Client: The target is a bacterial BrnT family toxin: MDCEFDPQKSAINKEKHGIDFIEAQQLWQDITALEVPARSETEERYALIAFYNCKIWTVIFTRREGKIRIISCRRARDGEKKAYHNS

The starting antibody Fv, numbered sequentially along its heavy chain (HC) and light chain (LC), is: VH: EVQLVQSGAEVKKPGESLKISCKGSGYTFANYWIAWVRQMPGKGLEWMGMIRPYYSATRYSPSFQGQVTISADKSITTAYLQWSSLKASDTAMYYCARLGGKRKLAFDYWGQGTLVTVSS VL: DIVMTQTPLSSPVTLGQPASISCRSSQSLLSFNGDERLSWLQQRPGQPPRLLIYKASNRFSGVPDRFSGSGAGTDFTLKISRVEAEDVGVYYCMQLRQAPYTFGGGTKVEIK

A model of the two together, with the target as the first chain:
Amino acid sequence: MDCEFDPQKSAINKEKHGIDFIEAQQLWQDITALEVPARSETEERYALIAFYNCKIWTVIFTRREGKIRIISCRRARDGEKKAYHNS
Amino acid sequence: EVQLVQSGAEVKKPGESLKISCKGSGYTFANYWIAWVRQMPGKGLEWMGMIRPYYSATRYSPSFQGQVTISADKSITTAYLQWSSLKASDTAMYYCARLGGKRKLAFDYWGQGTLVTVSS
Amino acid sequence: DIVMTQTPLSSPVTLGQPASISCRSSQSLLSFNGDERLSWLQQRPGQPPRLLIYKASNRFSGVPDRFSGSGAGTDFTLKISRVEAEDVGVYYCMQLRQAPYTFGGGTKVEIK
Repeated sequence: MDCEFDPQKSAINKEKHGIDFIEAQQLWQDITALEVPARSETEERYALIAFYNCKIWTVIFTRREGKIRIISCRRARDGEKKAYHNS
Repeated sequence: EVQLVQSGAEVKKPGESLKISCKGSGYTFANYWIAWVRQMPGKGLEWMGMIRPYYSATRYSPSFQGQVTISADKSITTAYLQWSSLKASDTAMYYCARLGGKRKLAFDYWGQGTLVTVSS
Repeated sequence: DIVMTQTPLSSPVTLGQPASISCRSSQSLLSFNGDERLSWLQQRPGQPPRLLIYKASNRFSGVPDRFSGSGAGTDFTLKISRVEAEDVGVYYCMQLRQAPYTFGGGTKVEIK
């Protein structure tokens, strides 16, 4: 997968949420992952809601020049979990 | 209607490279996983790996990791299976198959197969 | 890896009689949302595989109602209520619970 990210933000994400952006790429391996739009004032953003390592996660990303740019990754919220299971 | 059309049969010698294709039509190609499945002569089915073209996300069976390359070109709705150096043991029928959406999670449409024969 | 074991290996059946094929997985195929990630495929002689049943018991579009699937967890069954000549071929179960995705060894159905 062609992926890019800010290494400093990846490290902060690991400390805050327990997952860095290298590991978060595994979310794209979930064949039942759900993609939804995420709002942003400056660019089109998307949320991928996916199962990984016995948990459901939400990764925020954008597409730039044919690549996926990971912005943040966190545990899925209750509404996102419901959407994942009901989709 | 959904169709997967594969490239024609190949006769090759050991050590040669090969790239076979699977063209999808009748659906939004980029949104669905496409798998490659091997069937050796007289044998069962083996999942080799798959790609979701929208993300260029690939997943390989450990048995095929490093042995083949799976790729796709969204602009011509085509997935590929590629060897850099064929072996006689690569002689088999190769199928592509589309993974259906979450509601029907299954390989719902299959290509006609590409017979690859590798012999000295 | 999830091992899929099919029985019997060969099922000779009199035309018009029922056939039953068993598939057993080494681990549960039940997903978090309650779906059994088990499919049944048919491969007629000289043809590619064809989807029959998805999620253990749902018949795919265009599949005759003489085909039915049942089971849960680790034990699954495909039944053909009245075998017709066109049903000759090899039947495979396949799991989509966990990569690497794996098939059963196949069951050959033939008319005796």

Consultant: Every structure and binding outcome here is a computed prediction, not a measurement.

Client: LC F32 rests against the target's F51 and H85. Would I regret ordering LC F32H?

Consultant: No, predicted binding improves, so this becomes the working design. Histidine keeps the F51 contact and trades H85 for the target's Y84, adding a hydrogen bond there. A ring that can both pack and hydrogen-bond probably suits this patch.

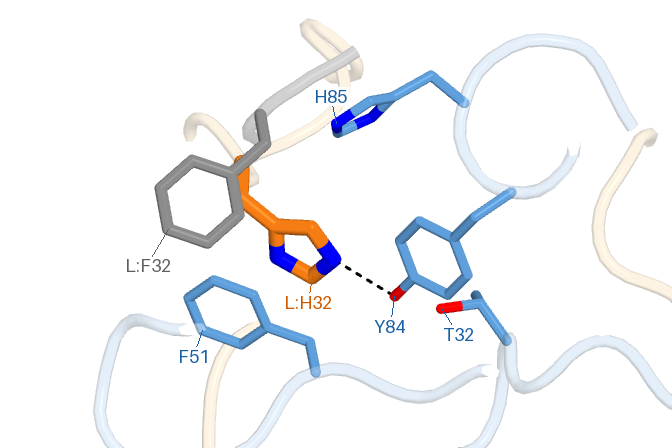
LC F32H near target F51, Y84 and H85, with the old side chain gray, the new one orange and target residues blue. Each close-up shows one of several predicted models, with close polar atoms joined by dashes; a bond that most other predictions lack is treated as absent in the text.

Client: LC Y101 only grazes target I31. Would the LC Y101F variant outcompete the working design?

Consultant: No, it is predicted to lose. Phenylalanine grazes I31 too, so the local contacts don't explain it. Elsewhere, HC S56 and T58 lose hydrogen bonds to target M1 and Q29, although HC K102 gains one to target T32.

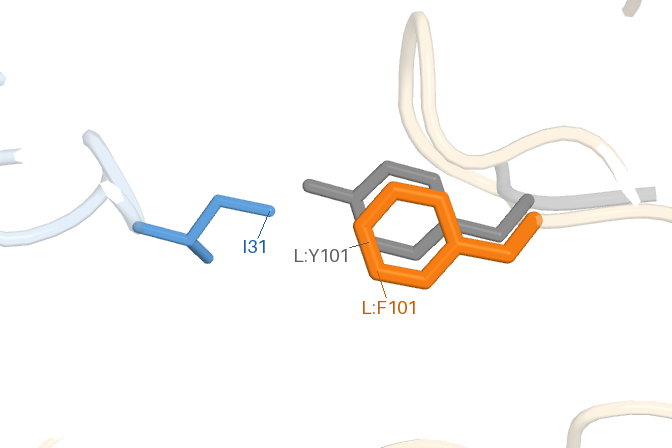
LC Y101F beside target I31.

Client: HC Y55 lies against target W28, F61 and I68 and hydrogen-bonds to E35. Does HC Y55N make a better or worse binder?

Consultant: A far worse one, by prediction. Asparagine still bonds to E35, but the hydrophobic contacts disappear and the binder shifts. This site seems to need a large ring as well as a polar group.

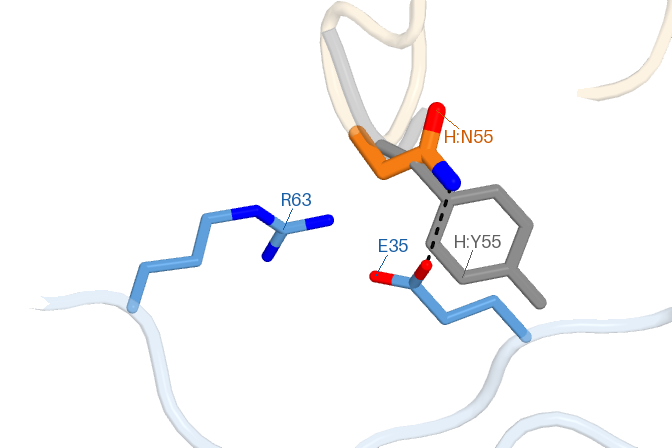
HC Y55N near target E35 and R63, with the old binder laid onto the new pose.

Client: HC K102 touches target T32 and hydrogen-bonds to S87 and the Y84 backbone. Is HC K102V a substitution I'd regret?

Consultant: Probably; predicted binding gets far worse. The variant has no reliably modelled position on the target. Valine is short and lacks lysine's amino group, so it presumably cannot replace those bonds.

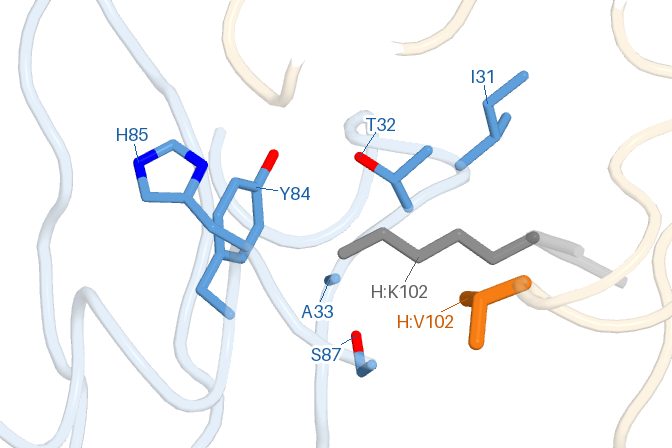
HC K102V with target T32, Y84 and S87.

Client: HC Y54 touches and hydrogen-bonds to target R63, while HC Y55 meets target W28, F61, I68 and E35. Would HC Y54R with HC Y55W outcompete the working design?

Consultant: Yes, it is predicted to, and both substitutions carry forward. Arginine forms a salt bridge with E35, despite sitting near the positive R63. Tryptophan lies against target W28, L48 and I68 and keeps the E35 hydrogen bond. Charge pairing and a broader ring may both help, but their effects aren't separated.

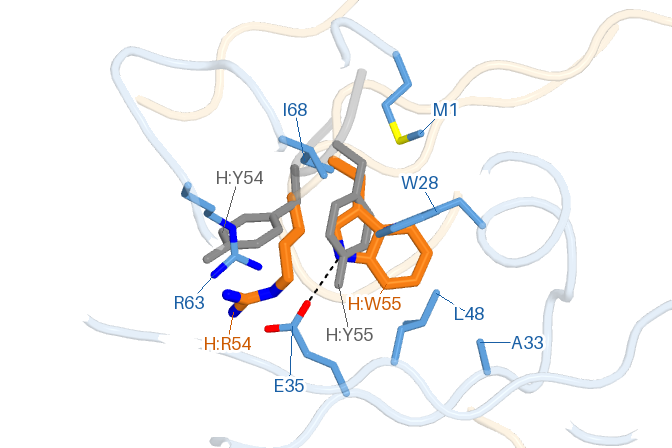
HC Y54R and Y55W among target W28, E35, L48, R63 and I68.

Client: HC R54 now pairs with target E35, and LC H32 contacts target F51 and Y84. Is the binder better or worse with HC R54Y and LC H32Y?

Consultant: Worse, as modelled. HC Y54 replaces the salt bridge with a hydrogen bond and packing. LC Y32 still bonds to Y84, but neighboring LC N33 loses its bond to target H85. The lost charge or the bulkier LC ring could be responsible.

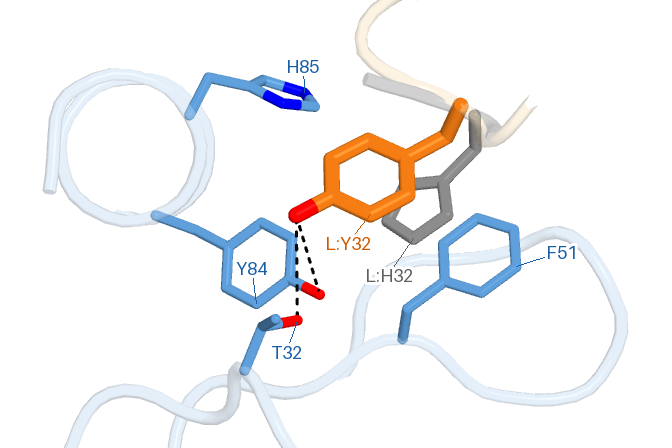
LC H32Y near target F51, Y84 and H85.

Client: In the working design, LC N33 hydrogen-bonds to target H85. Would I regret ordering LC N33L?

Consultant: No, computed binding improves, and it joins the working design. Leucine gives up that bond but nestles against target T32, Y84 and H85. Covering this partly aromatic surface appears to be worth more than the polar contact.

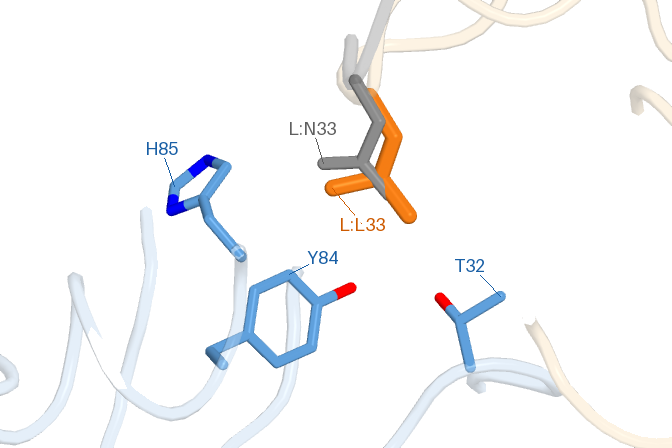
LC N33L with target T32, Y84 and H85.

Client: With LC L33 against those target residues, would LC L33S beat the working design?

Consultant: No, it is expected to lose by a wide margin. Serine only brushes H85 and is probably too small to cover the patch.

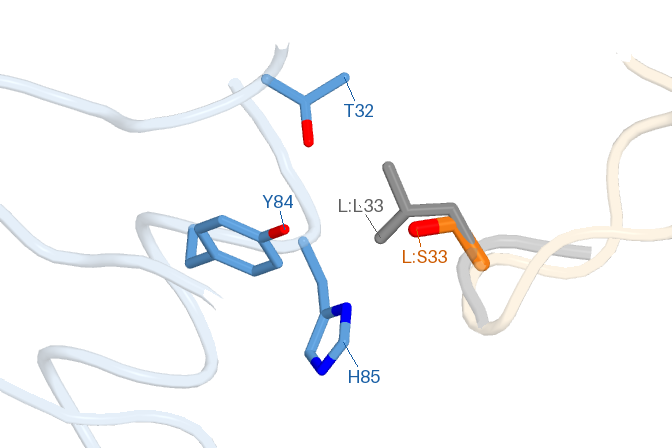
LC L33S with target T32, Y84 and H85.

Client: HC K102 bonds to target Y84 and S87, while LC H32 touches target F51 and bonds to Y84. Do HC K102V and LC H32F together make a better or worse binder?

Consultant: A far worse one in the predictions, with no dependable binding arrangement to read contacts from. HC K102V does the same alone in an earlier variant, so it is the likely main cause.

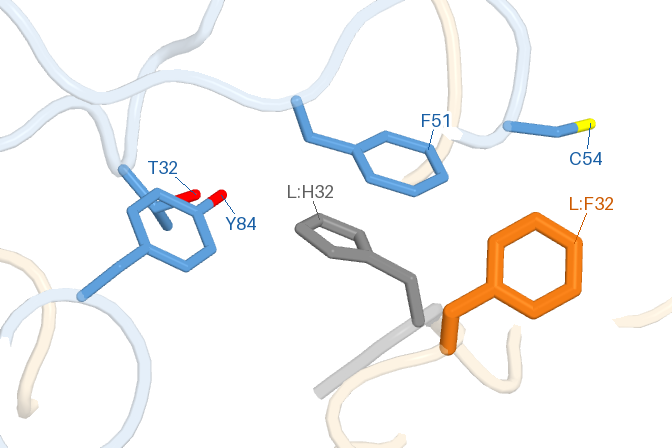
LC H32F near target F51 and Y84, with the variant laid onto the earlier design's pose.

Client: What about changing only LC H32, with its contacts to target F51 and Y84? Would I regret LC H32F?

Consultant: Probably; predicted binding gets worse. Phenylalanine touches both residues but cannot hydrogen-bond to Y84, which supports the idea that histidine's bond matters.

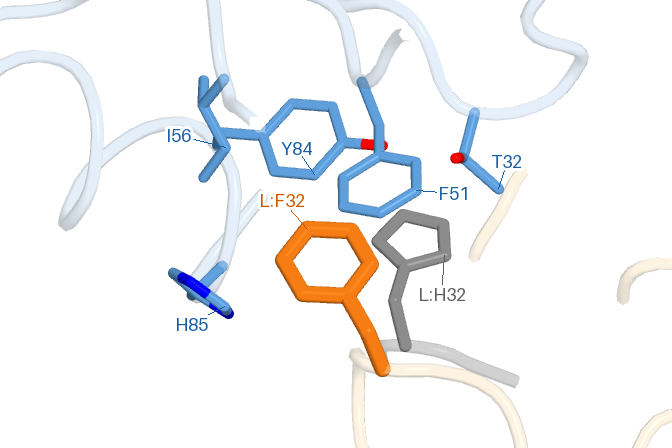
LC H32F near target F51, Y84 and H85.

Client: HC S56 makes a backbone-to-backbone hydrogen bond with target M1. Would HC S56L outcompete the working design?

Consultant: Plausibly not; they are predicted to be evenly matched, so serine stays. Leucine keeps the bond, probably because it involves no side chain, though HC W55 loses contact with target I68.

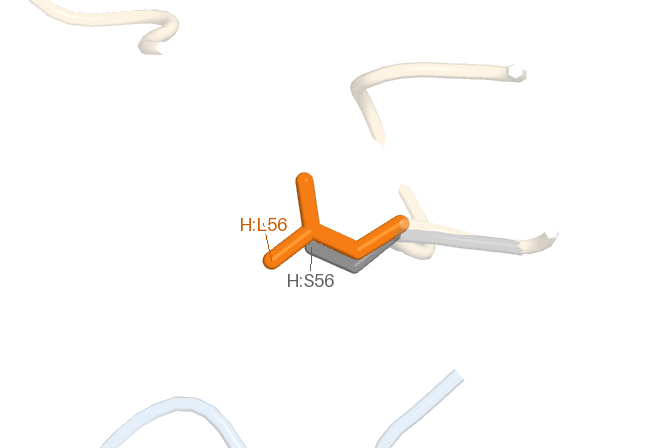
HC S56L, with no target residue close enough to be drawn.

Client: HC L99 leans on target I31. Does HC L99I make the binder better or worse?

Consultant: Neither; modelled binding stays comparable, and leucine is retained. Isoleucine has no consistent contact with the target, while HC L105 gains one with target T32. Either the lost contact matters little or nearby packing compensates.

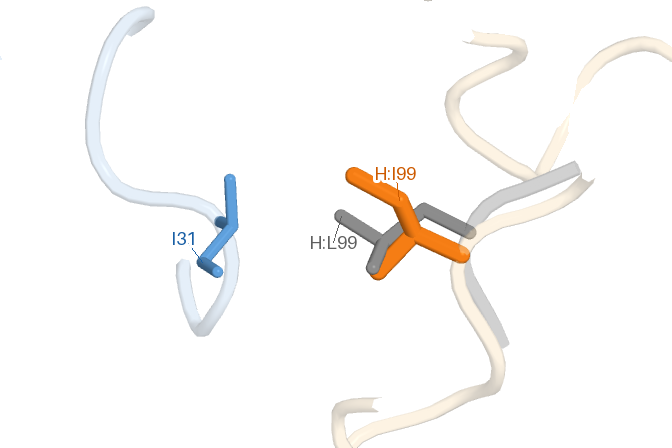
HC L99I beside target I31.

Client: LC L33 covers target T32, Y84 and H85. Is LC L33E something I'd regret ordering?

Consultant: Probably; binding is expected to weaken. Glutamate still touches Y84 and H85 and adds a hydrogen bond to H85, but loses T32. Here too, nonpolar coverage seems more useful than a polar bond.

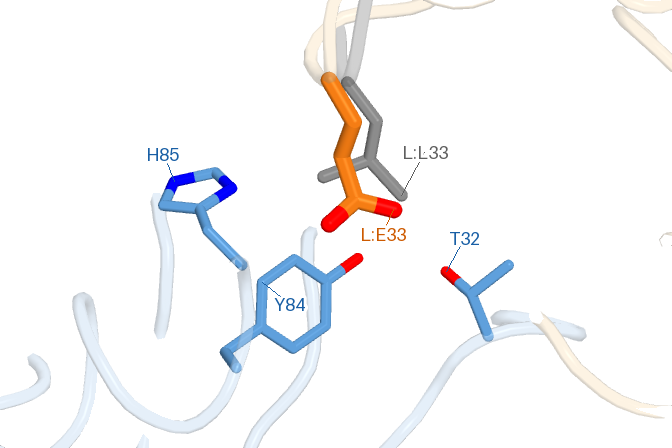
LC L33E with target T32, Y84 and H85.

Client: HC M50 just skims target I31, and LC R37 skims target I31 and T32. Would HC M50L with LC R37N outcompete the working design?

Consultant: No, the pair is predicted to lose. Leucine still skims I31, asparagine makes no lasting contact, and HC R59 loses its hydrogen bond to target Q29. These modest changes don't clearly explain the result or single out either substitution.

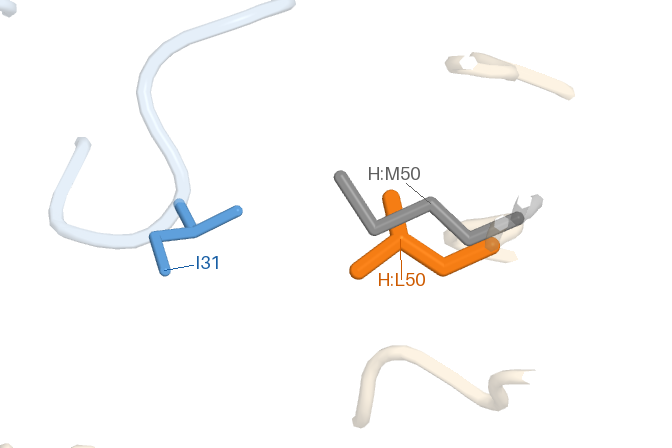
HC M50L beside target I31.

Client: HC R54 has its salt bridge to target E35, and LC H32 its hydrogen bond to target Y84. Do HC R54Y and LC H32W give a better or worse binder?

Consultant: A far worse one, as computed. Tyrosine contacts target E35 and R63 without a salt bridge, and tryptophan meets target F51 and Y84 without the hydrogen bond. Losing both interactions may explain the size of the drop, but neither substitution is assessed alone.

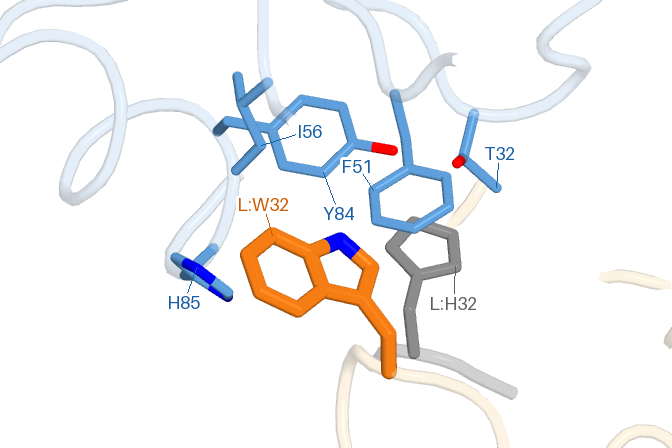
LC H32W near target F51, Y84 and H85.

Client: Which design ranks highest overall?

Consultant: The one carrying HC Y54R, HC Y55W, LC F32H and LC N33L. It is predicted to bind far better than the start, with a confidently modelled interface: VH: EVQLVQSGAEVKKPGESLKISCKGSGYTFANYWIAWVRQMPGKGLEWMGMIRPRWSATRYSPSFQGQVTISADKSITTAYLQWSSLKASDTAMYYCARLGGKRKLAFDYWGQGTLVTVSS VL: DIVMTQTPLSSPVTLGQPASISCRSSQSLLSHLGDERLSWLQQRPGQPPRLLIYKASNRFSGVPDRFSGSGAGTDFTLKISRVEAEDVGVYYCMQLRQAPYTFGGGTKVEIK

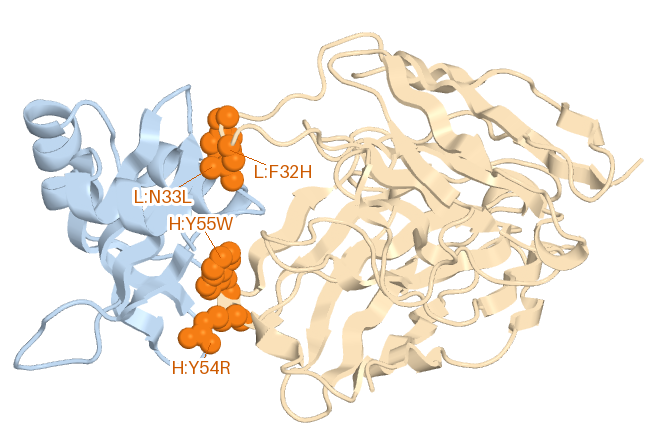
The whole final complex, with the target pale blue, the binder pale orange and side chains that differ from the start as orange spheres.

Client: So what does this target want from a binder?

Consultant: The predictions favor good packing combined with well-placed polar groups at two patches. At one, they favor a large aromatic at HC 55 that covers target W28 and I68 while hydrogen-bonding to E35. Tryptophan there ranks best together with arginine at HC 54, which pairs with E35.

At the other, around target Y84, they favor histidine's compact, hydrogen-bonding ring at LC 32, a nonpolar leucine at LC 33, and lysine at HC 102, long enough to bond to the target's Y84 backbone and S87.

HC 56 tolerates leucine and HC 99 isoleucine, with no predicted gain. The predictions argue against asparagine at HC 55, valine at HC 102, phenylalanine at LC 32, and small or polar residues at LC 33. They also discourage treating light contacts around target I31 as free to change, since LC Y101F and the HC M50L and LC R37N pair both rank lower.